The target was tubulin polymerization-promoting protein family member 2, from Lygus hesperus.

Target sequence: MPENAVISSDLKALYEELYKVYTRYCQLGNHHTTTHLDSRSWKKLVMESGLLGGTYTRNDIDLTFVRVRTRQSNTINFEQFLQALDEVAHRSHNDINQVIYKVCSFYSSYTCDIPLPYSLCIHRSPL

Starting nanobody, numbered sequentially along its chain: QVQLVESGGGLVQPGRSLRLSCAASGYYTDYLRKAWYRQAPGKQRELVASISFDGSTDYADSVKGRFTISRDNGKNTVYLQMNSLKPEDTAVYYCNVGSNGYWGQGTQVTVSS

Predicted complex (target, then binder):
Amino acid sequence: MPENAVISSDLKALYEELYKVYTRYCQLGNHHTTTHLDSRSWKKLVMESGLLGGTYTRNDIDLTFVRVRTRQSNTINFEQFLQALDEVAHRSHNDINQVIYKVCSFYSSYTCDIPLPYSLCIHRSPL
Amino acid sequence: QVQLVESGGGLVQPGRSLRLSCAASGYYTDYLRKAWYRQAPGKQRELVASISFDGSTDYADSVKGRFTISRDNGKNTVYLQMNSLKPEDTAVYYCNVGSNGYWGQGTQVTVSS
């Protein structure tokens, strides 16, 4: 089981890191939730992860949220968040895996003591 | 890991139909956009059709009205119904899951007298 096991393990780890990012941004909007991401926190995530550029612009941020949310809901769950990242990748003509990696790398590459409103981490190597 | 199992390709006469299927498996792939691309010898790979989780579709101009993309979210499967096939549709057809993300091995479609 050499290459398939390695690929499966790497993908699961990537999505687990993405889930951690999602839950932290959920808590920015409502400290009592890890399952409901509001539109302001979605926008903050997009801006801080550096996803704007080229064909994905500031105007697209709110439109993406509305496209994936359940009708009449003000928040999105993790599965809808993933659909939103996929729409970012689609709109920007990019690879969904590179979009996910960018979100995870920016947030989860290093341990950070700084509260989320300031910045995502640029810490030195963790240990 | 992501596994994509394509089926339904083959050799057919012009004017006939084929249905391609792609069963996907892997972490969260059932929530991603799915698409069919094709590549003829000596040509760049081109989008044929895509379908988002909510069912919104896009088609290449050359296949509009003849091809229909659909998905079964309960089975994590995407289909391409190809009607009125022309020799110009001859290509390897690739399943794609996630925007430019995961790719199948390809299935040959040959339309020939």
């Amino acid at each position: 089981m050499p290459e398939n096991a390695v690929i499966s393990s790497d993908l699961k780890a990537l999505y687990e890191e993405l889930y951690k990012v999602y839950t932290r941004y959920c808590q920015l909007g409502n400290h009592h939730t890890t399952t409901h991401l509001d539109s302001r926190s979605w926008k903050k995530l997009v801006m801080e992860s550096g996803l704007l550029g080229g064909t994905y612009t500031r105007n697209d941020i709110d439109l993406t949220f509305v496209r994936v949310r359940t009708r009449q809901s003000n928040t999105i769950n993790f599965e809808q968040f993933l659909q939103a990242l996929d729409e970012v990748a689609h709109r920007s003509h990019n690879d969904i895996n590179q979009v996910i990696y960018k979100v995870c790398s920016f947030y989860s590459s290093y341990t950070c003591d700084i509260p989320l409103p300031y910045s995502l981490c640029i810490h030195r190597s963790p240990l | 890991q992501v596994q994509l199992v394509e089926s339904g390709g083959g050799l057919v006469q012009p004017g006939r139909s084929l249905r391609l299927s792609c069963a996907a498996s892997g972490y969260y792939t059932d929530y991603l956009r799915k698409a069919w691309y094709r590549q003829a010898p000596g040509k760049q790979r081109e989008l044929v059709a895509s379908i988002s989780f909510d069912g919104s579709t896009d088609y290449a101009d050359s296949v509009k009205g003849r091809f229909t993309i659909s998905r079964d979210n309960g089975k994590n499967t995407v289909y391409l119904q190809m009607n009125s096939l022309k020799p110009e549709d001859t290509a390897v057809y690739y399943c794609n899951v996630g925007s430019n993300g995961y790719w199948g091995q390809g299935t040959q479609v040959t339309v020939s007298s």

All structures here were modelled, and all effects on binding were predicted from them rather than measured.

## Candidate 1: S99I

We began with S99I in the binder's CDR3 loop, and it ranked far lower than the starting design, our first reference. The serine had hydrogen-bonded to target D86, rested against A89 and H90, and paired backbones with I96. Isoleucine gave no reliable binding pose. Its branched, nonpolar side chain probably suited this partly polar spot poorly.

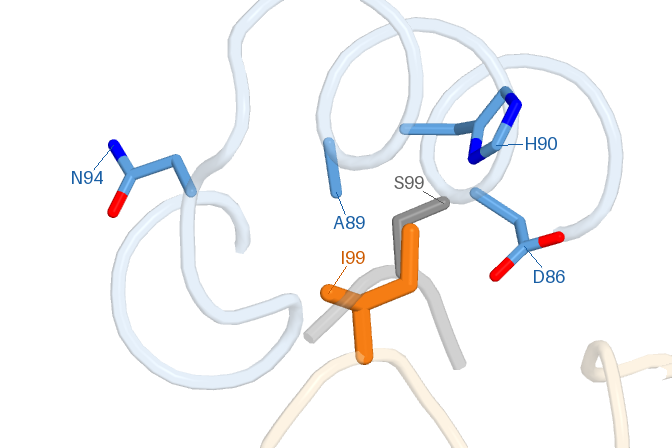
S99I, with the old side chain in gray, the new one in orange, and target D86, A89, H90 and N94 in blue. Throughout, dashed lines are the polar contacts of just the one model drawn; a bond that most other predictions lack is treated as absent in the text.

## Candidate 2: Y27F and Y102H

Next came Y27F in CDR1 with Y102H in CDR3, and predicted affinity fell sharply. Binder Y27 had lain against target K12 and Y15, while binder Y102 had touched target L11 and hydrogen-bonded to N97. The candidate could not be placed with confidence, so we could not tell whether the missing hydroxyl at 27, the smaller ring at 102 or both were responsible.

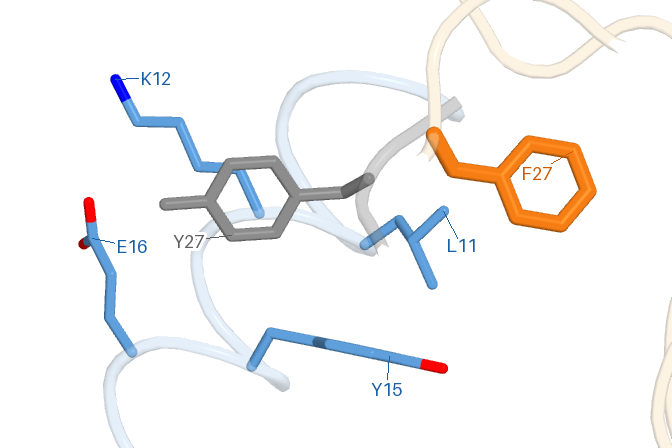
Y27F laid onto the earlier pose, beside target L11, K12, Y15 and E16.

## Candidate 3: Y27L and G98S

Pairing Y27L with G98S in CDR3 was strongly disfavored by the calculation. Leucine removed the aromatic ring beside target K12 and Y15, and serine added a side chain where glycine had only grazed target D86 and I96. No convincing pose emerged. Lost ring packing and a crowded loop were both plausible causes, and this pair did not separate them.

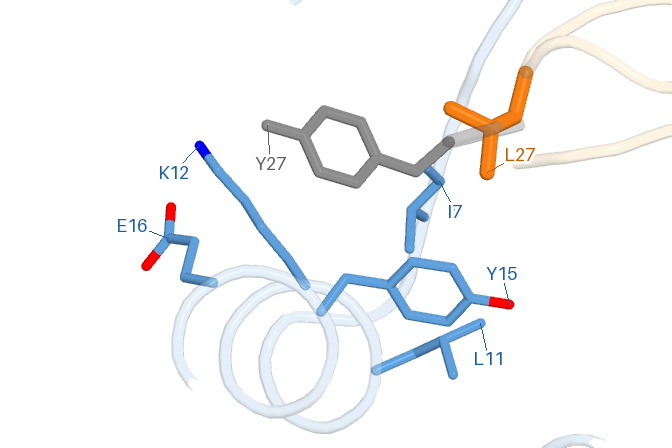
Y27L with target I7, L11, K12, Y15 and E16.

## Candidate 4: N100K

The single CDR3 replacement N100K was predicted to be very damaging. The asparagine had only skimmed target H93, N94 and D95. With lysine, the binder adopted a different pose, in which the new side chain brushed target V66, R67, R69, R71 and Q83. A long, positive side chain thus found no firm partner, despite acidic D95 near its original location.

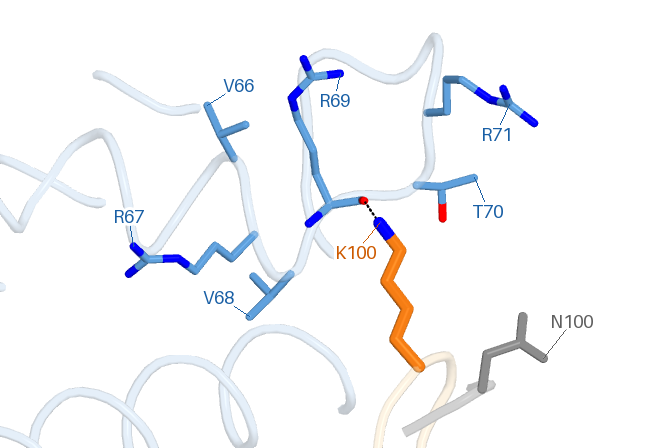
N100K with the old binder laid onto the new pose, beside target residues V66 through R71.

## Candidate 5: N100D

The opposite charge at the same position, N100D, ranked far below the reference. Aspartate is nearly the same shape as asparagine, yet the light contact with target H93, N94 and D95 gave way to an uncertain pose. Repulsion from D95 may have contributed. Taken with the lysine result, this suggested that the position preferred a neutral residue.

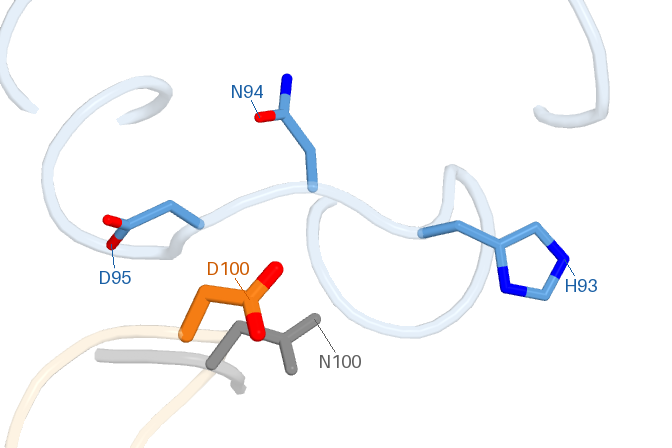
N100D laid onto the earlier pose, near target H93, N94 and D95.

## Candidate 6: G101A

One residue further along CDR3, G101A raised predicted affinity and became the new reference. Glycine had hardly reached target D95, I96 and N97, whereas alanine settled against D95. Elsewhere, binder L32 gained packing with target I96, and binder G98 formed a backbone hydrogen bond with that same residue, although binder S99 lost its hydrogen bonds to target D86. The added methyl group may have filled a small gap while steadying a flexible loop.

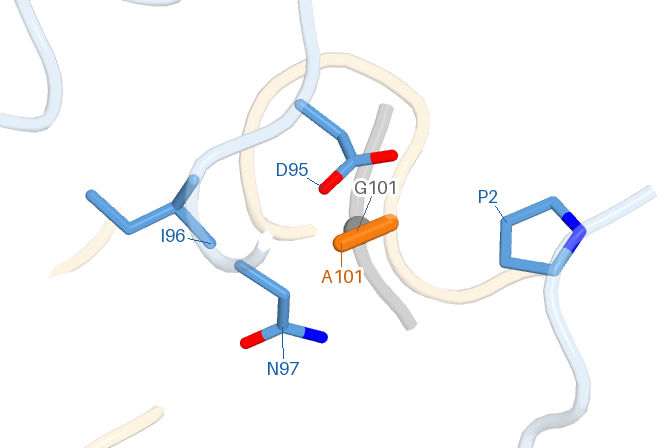
G101A with target P2, D95, I96 and N97.

## Candidate 7: A101N

Replacing that new alanine, through A101N, was expected to hurt considerably. Alanine had fitted against target D95, but with asparagine there was no dependable model of the complex. A reasonable inference was that the site had room for a methyl group and little tolerance for a larger, polar amide.

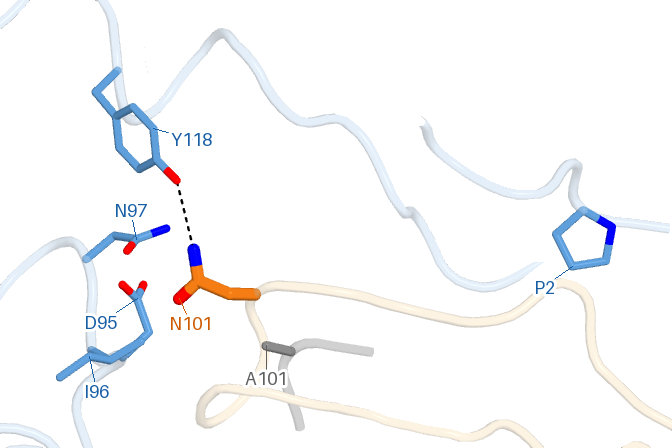
A101N with target P2, D95, I96, N97 and Y118.

## Candidate 8: S99R

With S99R, predicted affinity dropped steeply. In the current reference, this CDR3 serine leaned on target A89, and arginine left the binder without a trustworthy pose. You might have expected a positive charge to suit nearby target D86 or D95. However, both isoleucine and arginine had now fared badly here, which pointed to size as a shared problem.

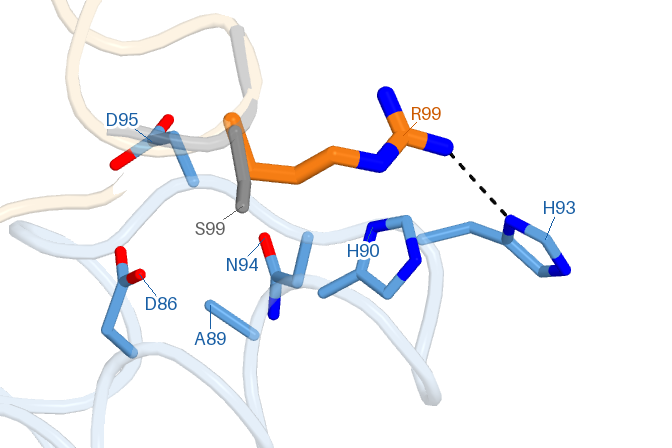
S99R among target D86, A89, H90, H93, N94 and D95.

## Candidate 9: Y27H

Back in CDR1, Y27H ranked lower than the reference. Tyrosine had spanned target L11, K12 and Y15, while histidine reached only Y15. Binder Y102 picked up contact with target L11, apparently without making up the difference. This candidate isolated position 27, and it suggested that a smaller, more polar ring covered this largely hydrophobic helical surface less well.

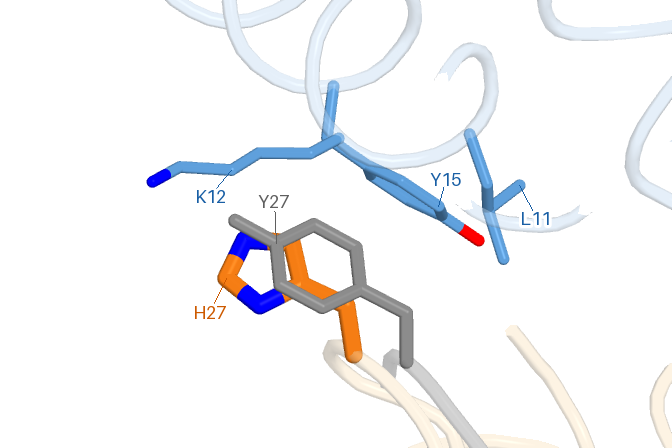
Y27H beside target L11, K12 and Y15.

## Candidate 10: Y27F and G98Y

The calculation weighed Y27F together with G98Y and heavily disfavored the pair. Before the change, binder Y27 had covered target L11, K12 and Y15, and binder G98 had bonded backbone to backbone with target I96. Afterwards, the pose was unresolved. A bulky ring could have obstructed that close backbone approach, but the accompanying loss of the hydroxyl at 27 prevented a clean assignment.

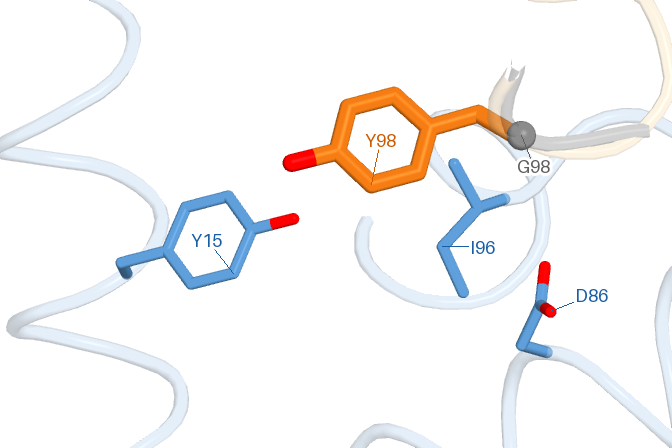
G98Y laid onto the earlier pose, with target Y15, D86 and I96.

## Candidate 11: L32H and A101Q

Combining L32H in CDR1 with A101Q in CDR3 was predicted to be severely damaging. Leucine had nestled against target L82, D86 and I96, and alanine against target D95. The candidate had no reliable placement. Histidine may have been too polar for the leucine's hydrophobic neighbors, and glutamine too large for the alanine's space, but either could have accounted for the result.

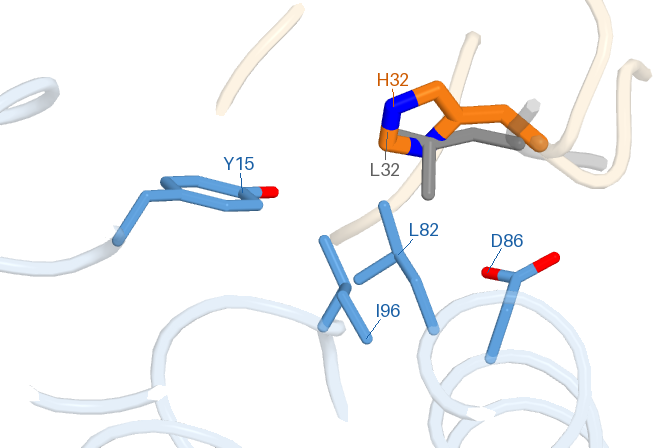
L32H laid onto the earlier pose, with target Y15, L82, D86 and I96.

## Candidate 12: D54G

Over in CDR2, D54G was favored by the calculation, and it joined G101A in the reference. Aspartate had made only glancing contact with target R67, and glycine made no lasting contact at all. The gains lay elsewhere: binder D58 hydrogen-bonded to target H90, and binder S99 formed a backbone hydrogen bond with target D95. Binder R33 also no longer sat near the like charge of target R67. Glycine's flexibility may have let the binder settle differently, making the benefit indirect.

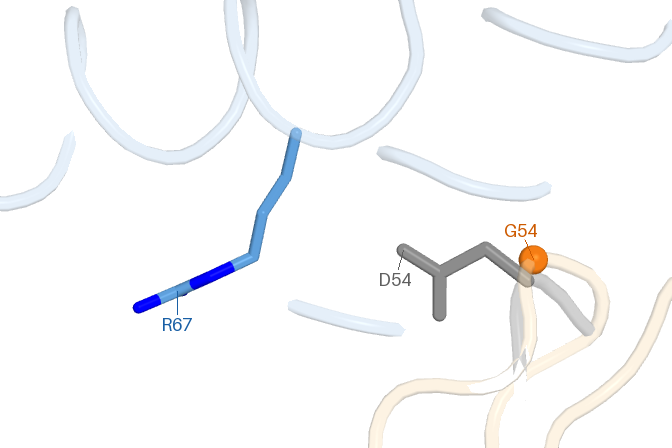
D54G with target R67.

## Candidate 13: Y28F

Removing a hydroxyl from CDR1 with Y28F lowered predicted affinity. Tyrosine had sat against target Y15, F78 and L82, and phenylalanine kept the same partners. The contacts therefore did not explain the loss. We could say only that, with its neighbors as they stood, tyrosine was preferred.

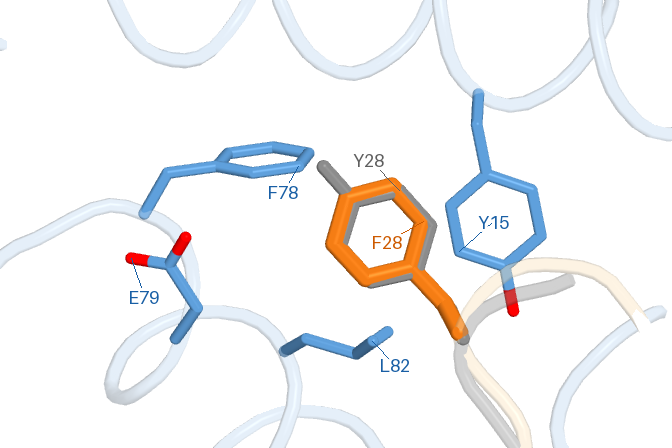
Y28F with target Y15, F78, E79 and L82.

## Candidate 14: F53A

The CDR2 replacement F53A was predicted to be tolerated, ranking about level with the reference, which stayed unchanged. Phenylalanine had touched target Q83, and alanine still did. Since a whole ring could go with so little effect, it probably contributed little against this polar glutamine.

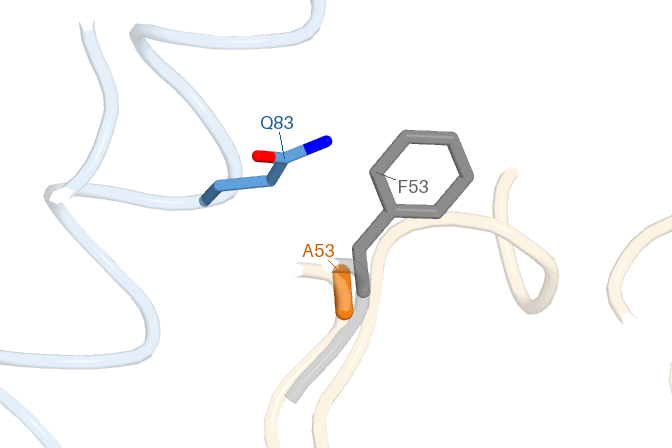
F53A beside target Q83.

## Candidate 15: G98F

Returning to CDR3, we came to G98F, which ranked much lower. Glycine had allowed a backbone hydrogen bond with target I96, whereas phenylalanine yielded no credible pose. This time position 98 had changed alone. Serine and tyrosine there had also appeared in poorly ranked pairs, consistent with a need for glycine's small size or its unusual backbone freedom.

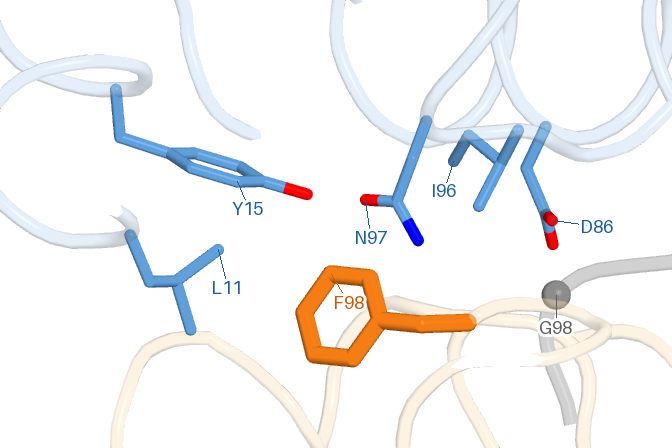
G98F with target L11, Y15, D86, I96 and N97.

## Candidate 16: Y28H and F53S

Together, Y28H and F53S were expected to hurt a great deal. Histidine kept target Y15 and L82 but lost F78, while serine stayed against target Q83 and added a hydrogen bond to it. Binder Y31 gained contact with target L82, and binder D58 lost its bond to target H90. Given the tolerance for alanine at 53, poorer hydrophobic packing at 28 was a plausible cause, although neither replacement was tested alone.

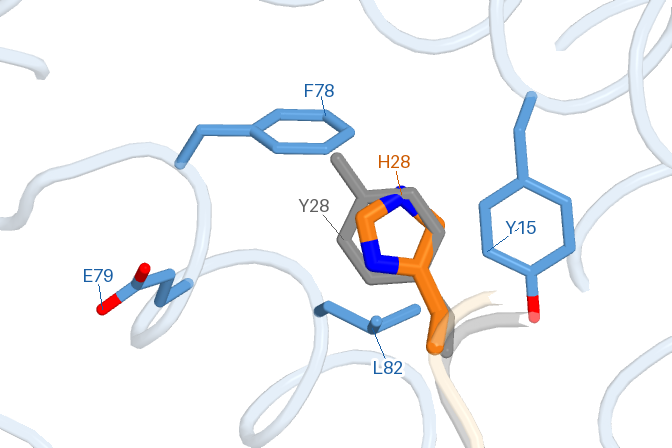
Y28H with target Y15, F78, E79 and L82.

## Candidate 17: Y102I

At the end of CDR3, Y102I brought a large fall in predicted affinity. Tyrosine had hydrogen-bonded to target N97; the isoleucine side chain could not, and it merely brushed target L11. The losses spread, as binder Y27, L32 and S99 parted from target L11, L82 and A89, respectively. Tyrosine's reach and polar tip seemed to help seat both CDR1 and CDR3.

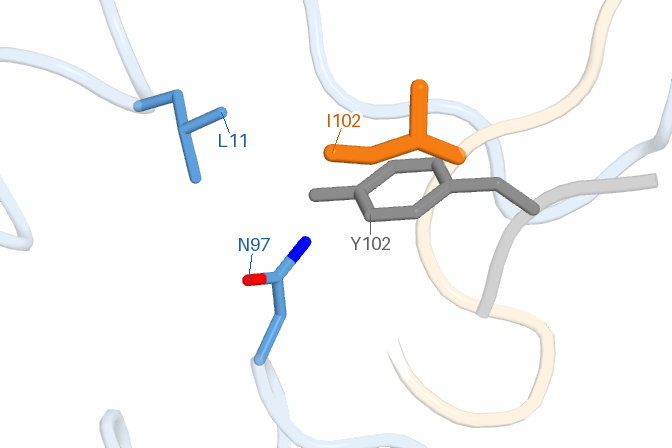
Y102I with target L11 and N97.

## Candidate 18: Y27W and Y28F

The neighboring CDR1 replacements Y27W and Y28F ranked higher than the reference, and both were kept. The rings essentially traded partners. Position 27 moved from target L11, K12 and Y15 to F78 and L82, while position 28 left F78 and L82, kept Y15 and gained L11. Binder Y31 added packing with target Q83, and binder R33 a hydrogen bond to target H90, though binder S99 lost its backbone bond to target D95.

Recall that Y28F alone had been disfavored against this same reference. Adding tryptophan reversed that outcome, perhaps because its broad ring supported a different fit across the hydrophobic patch. Whether Y27W would have helped without Y28F remained untested.

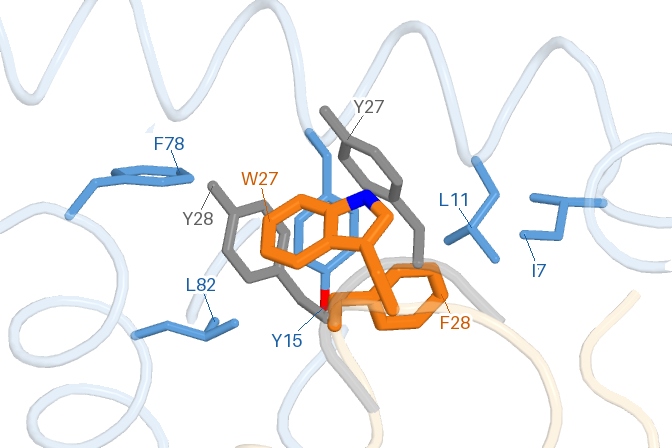
Y27W and Y28F with the old binder laid onto the new pose, beside target I7, L11, Y15, F78 and L82.

## The resulting design

Candidate 18 was the best overall. It carried Y27W, Y28F, D54G and G101A, ranked far higher than the starting nanobody, and had a confidently predicted interface.

Final sequence: QVQLVESGGGLVQPGRSLRLSCAASGWFTDYLRKAWYRQAPGKQRELVASISFGGSTDYADSVKGRFTISRDNGKNTVYLQMNSLKPEDTAVYYCNVGSNAYWGQGTQVTVSS

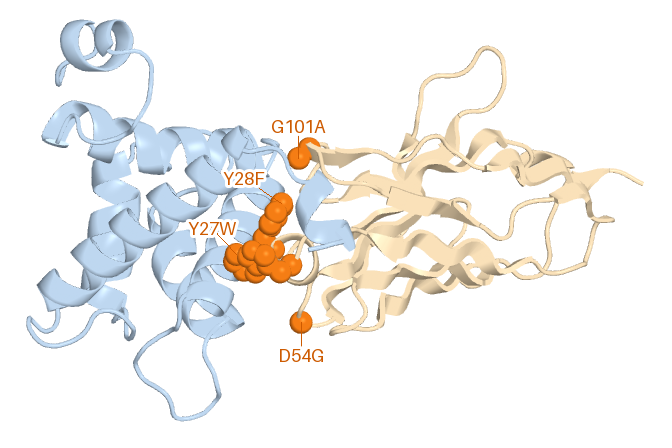
The whole final complex, with the target in pale blue, the binder in pale orange, and side chains that differ from the start as orange spheres.

So what did this target want from a binder? In CDR1, the predictions favored large aromatic rings over its hydrophobic helical surface, with binder W27 on target F78 and L82, and binder F28 on target L11 and Y15. Those positions were best chosen as a pair, and candidates with histidine at either ranked lower. Alongside them, binder Y31 covered target E79, L82 and Q83, and binder L32 supplied nonpolar packing against target D86 and I96. Binder R33 provided a positive charge for a salt bridge with target E87, plus hydrogen bonds to D86 and H90. None of these last three binder positions was varied alone.

In CDR2, the predictions favored glycine over aspartate at 54, with binder D58 hydrogen-bonding to target H90, while the ring at 53 appeared dispensable.

In CDR3, they favored compact, neutral residues followed by a tyrosine: G98 for the backbone bond to target I96, serine at 99, asparagine at 100, A101 against target D95, and Y102 for the hydrogen bond to target N97. The changes they argued against were bulk at 98 or 99, either charge at 100, an amide side chain at 101, and giving up the tyrosine at 102.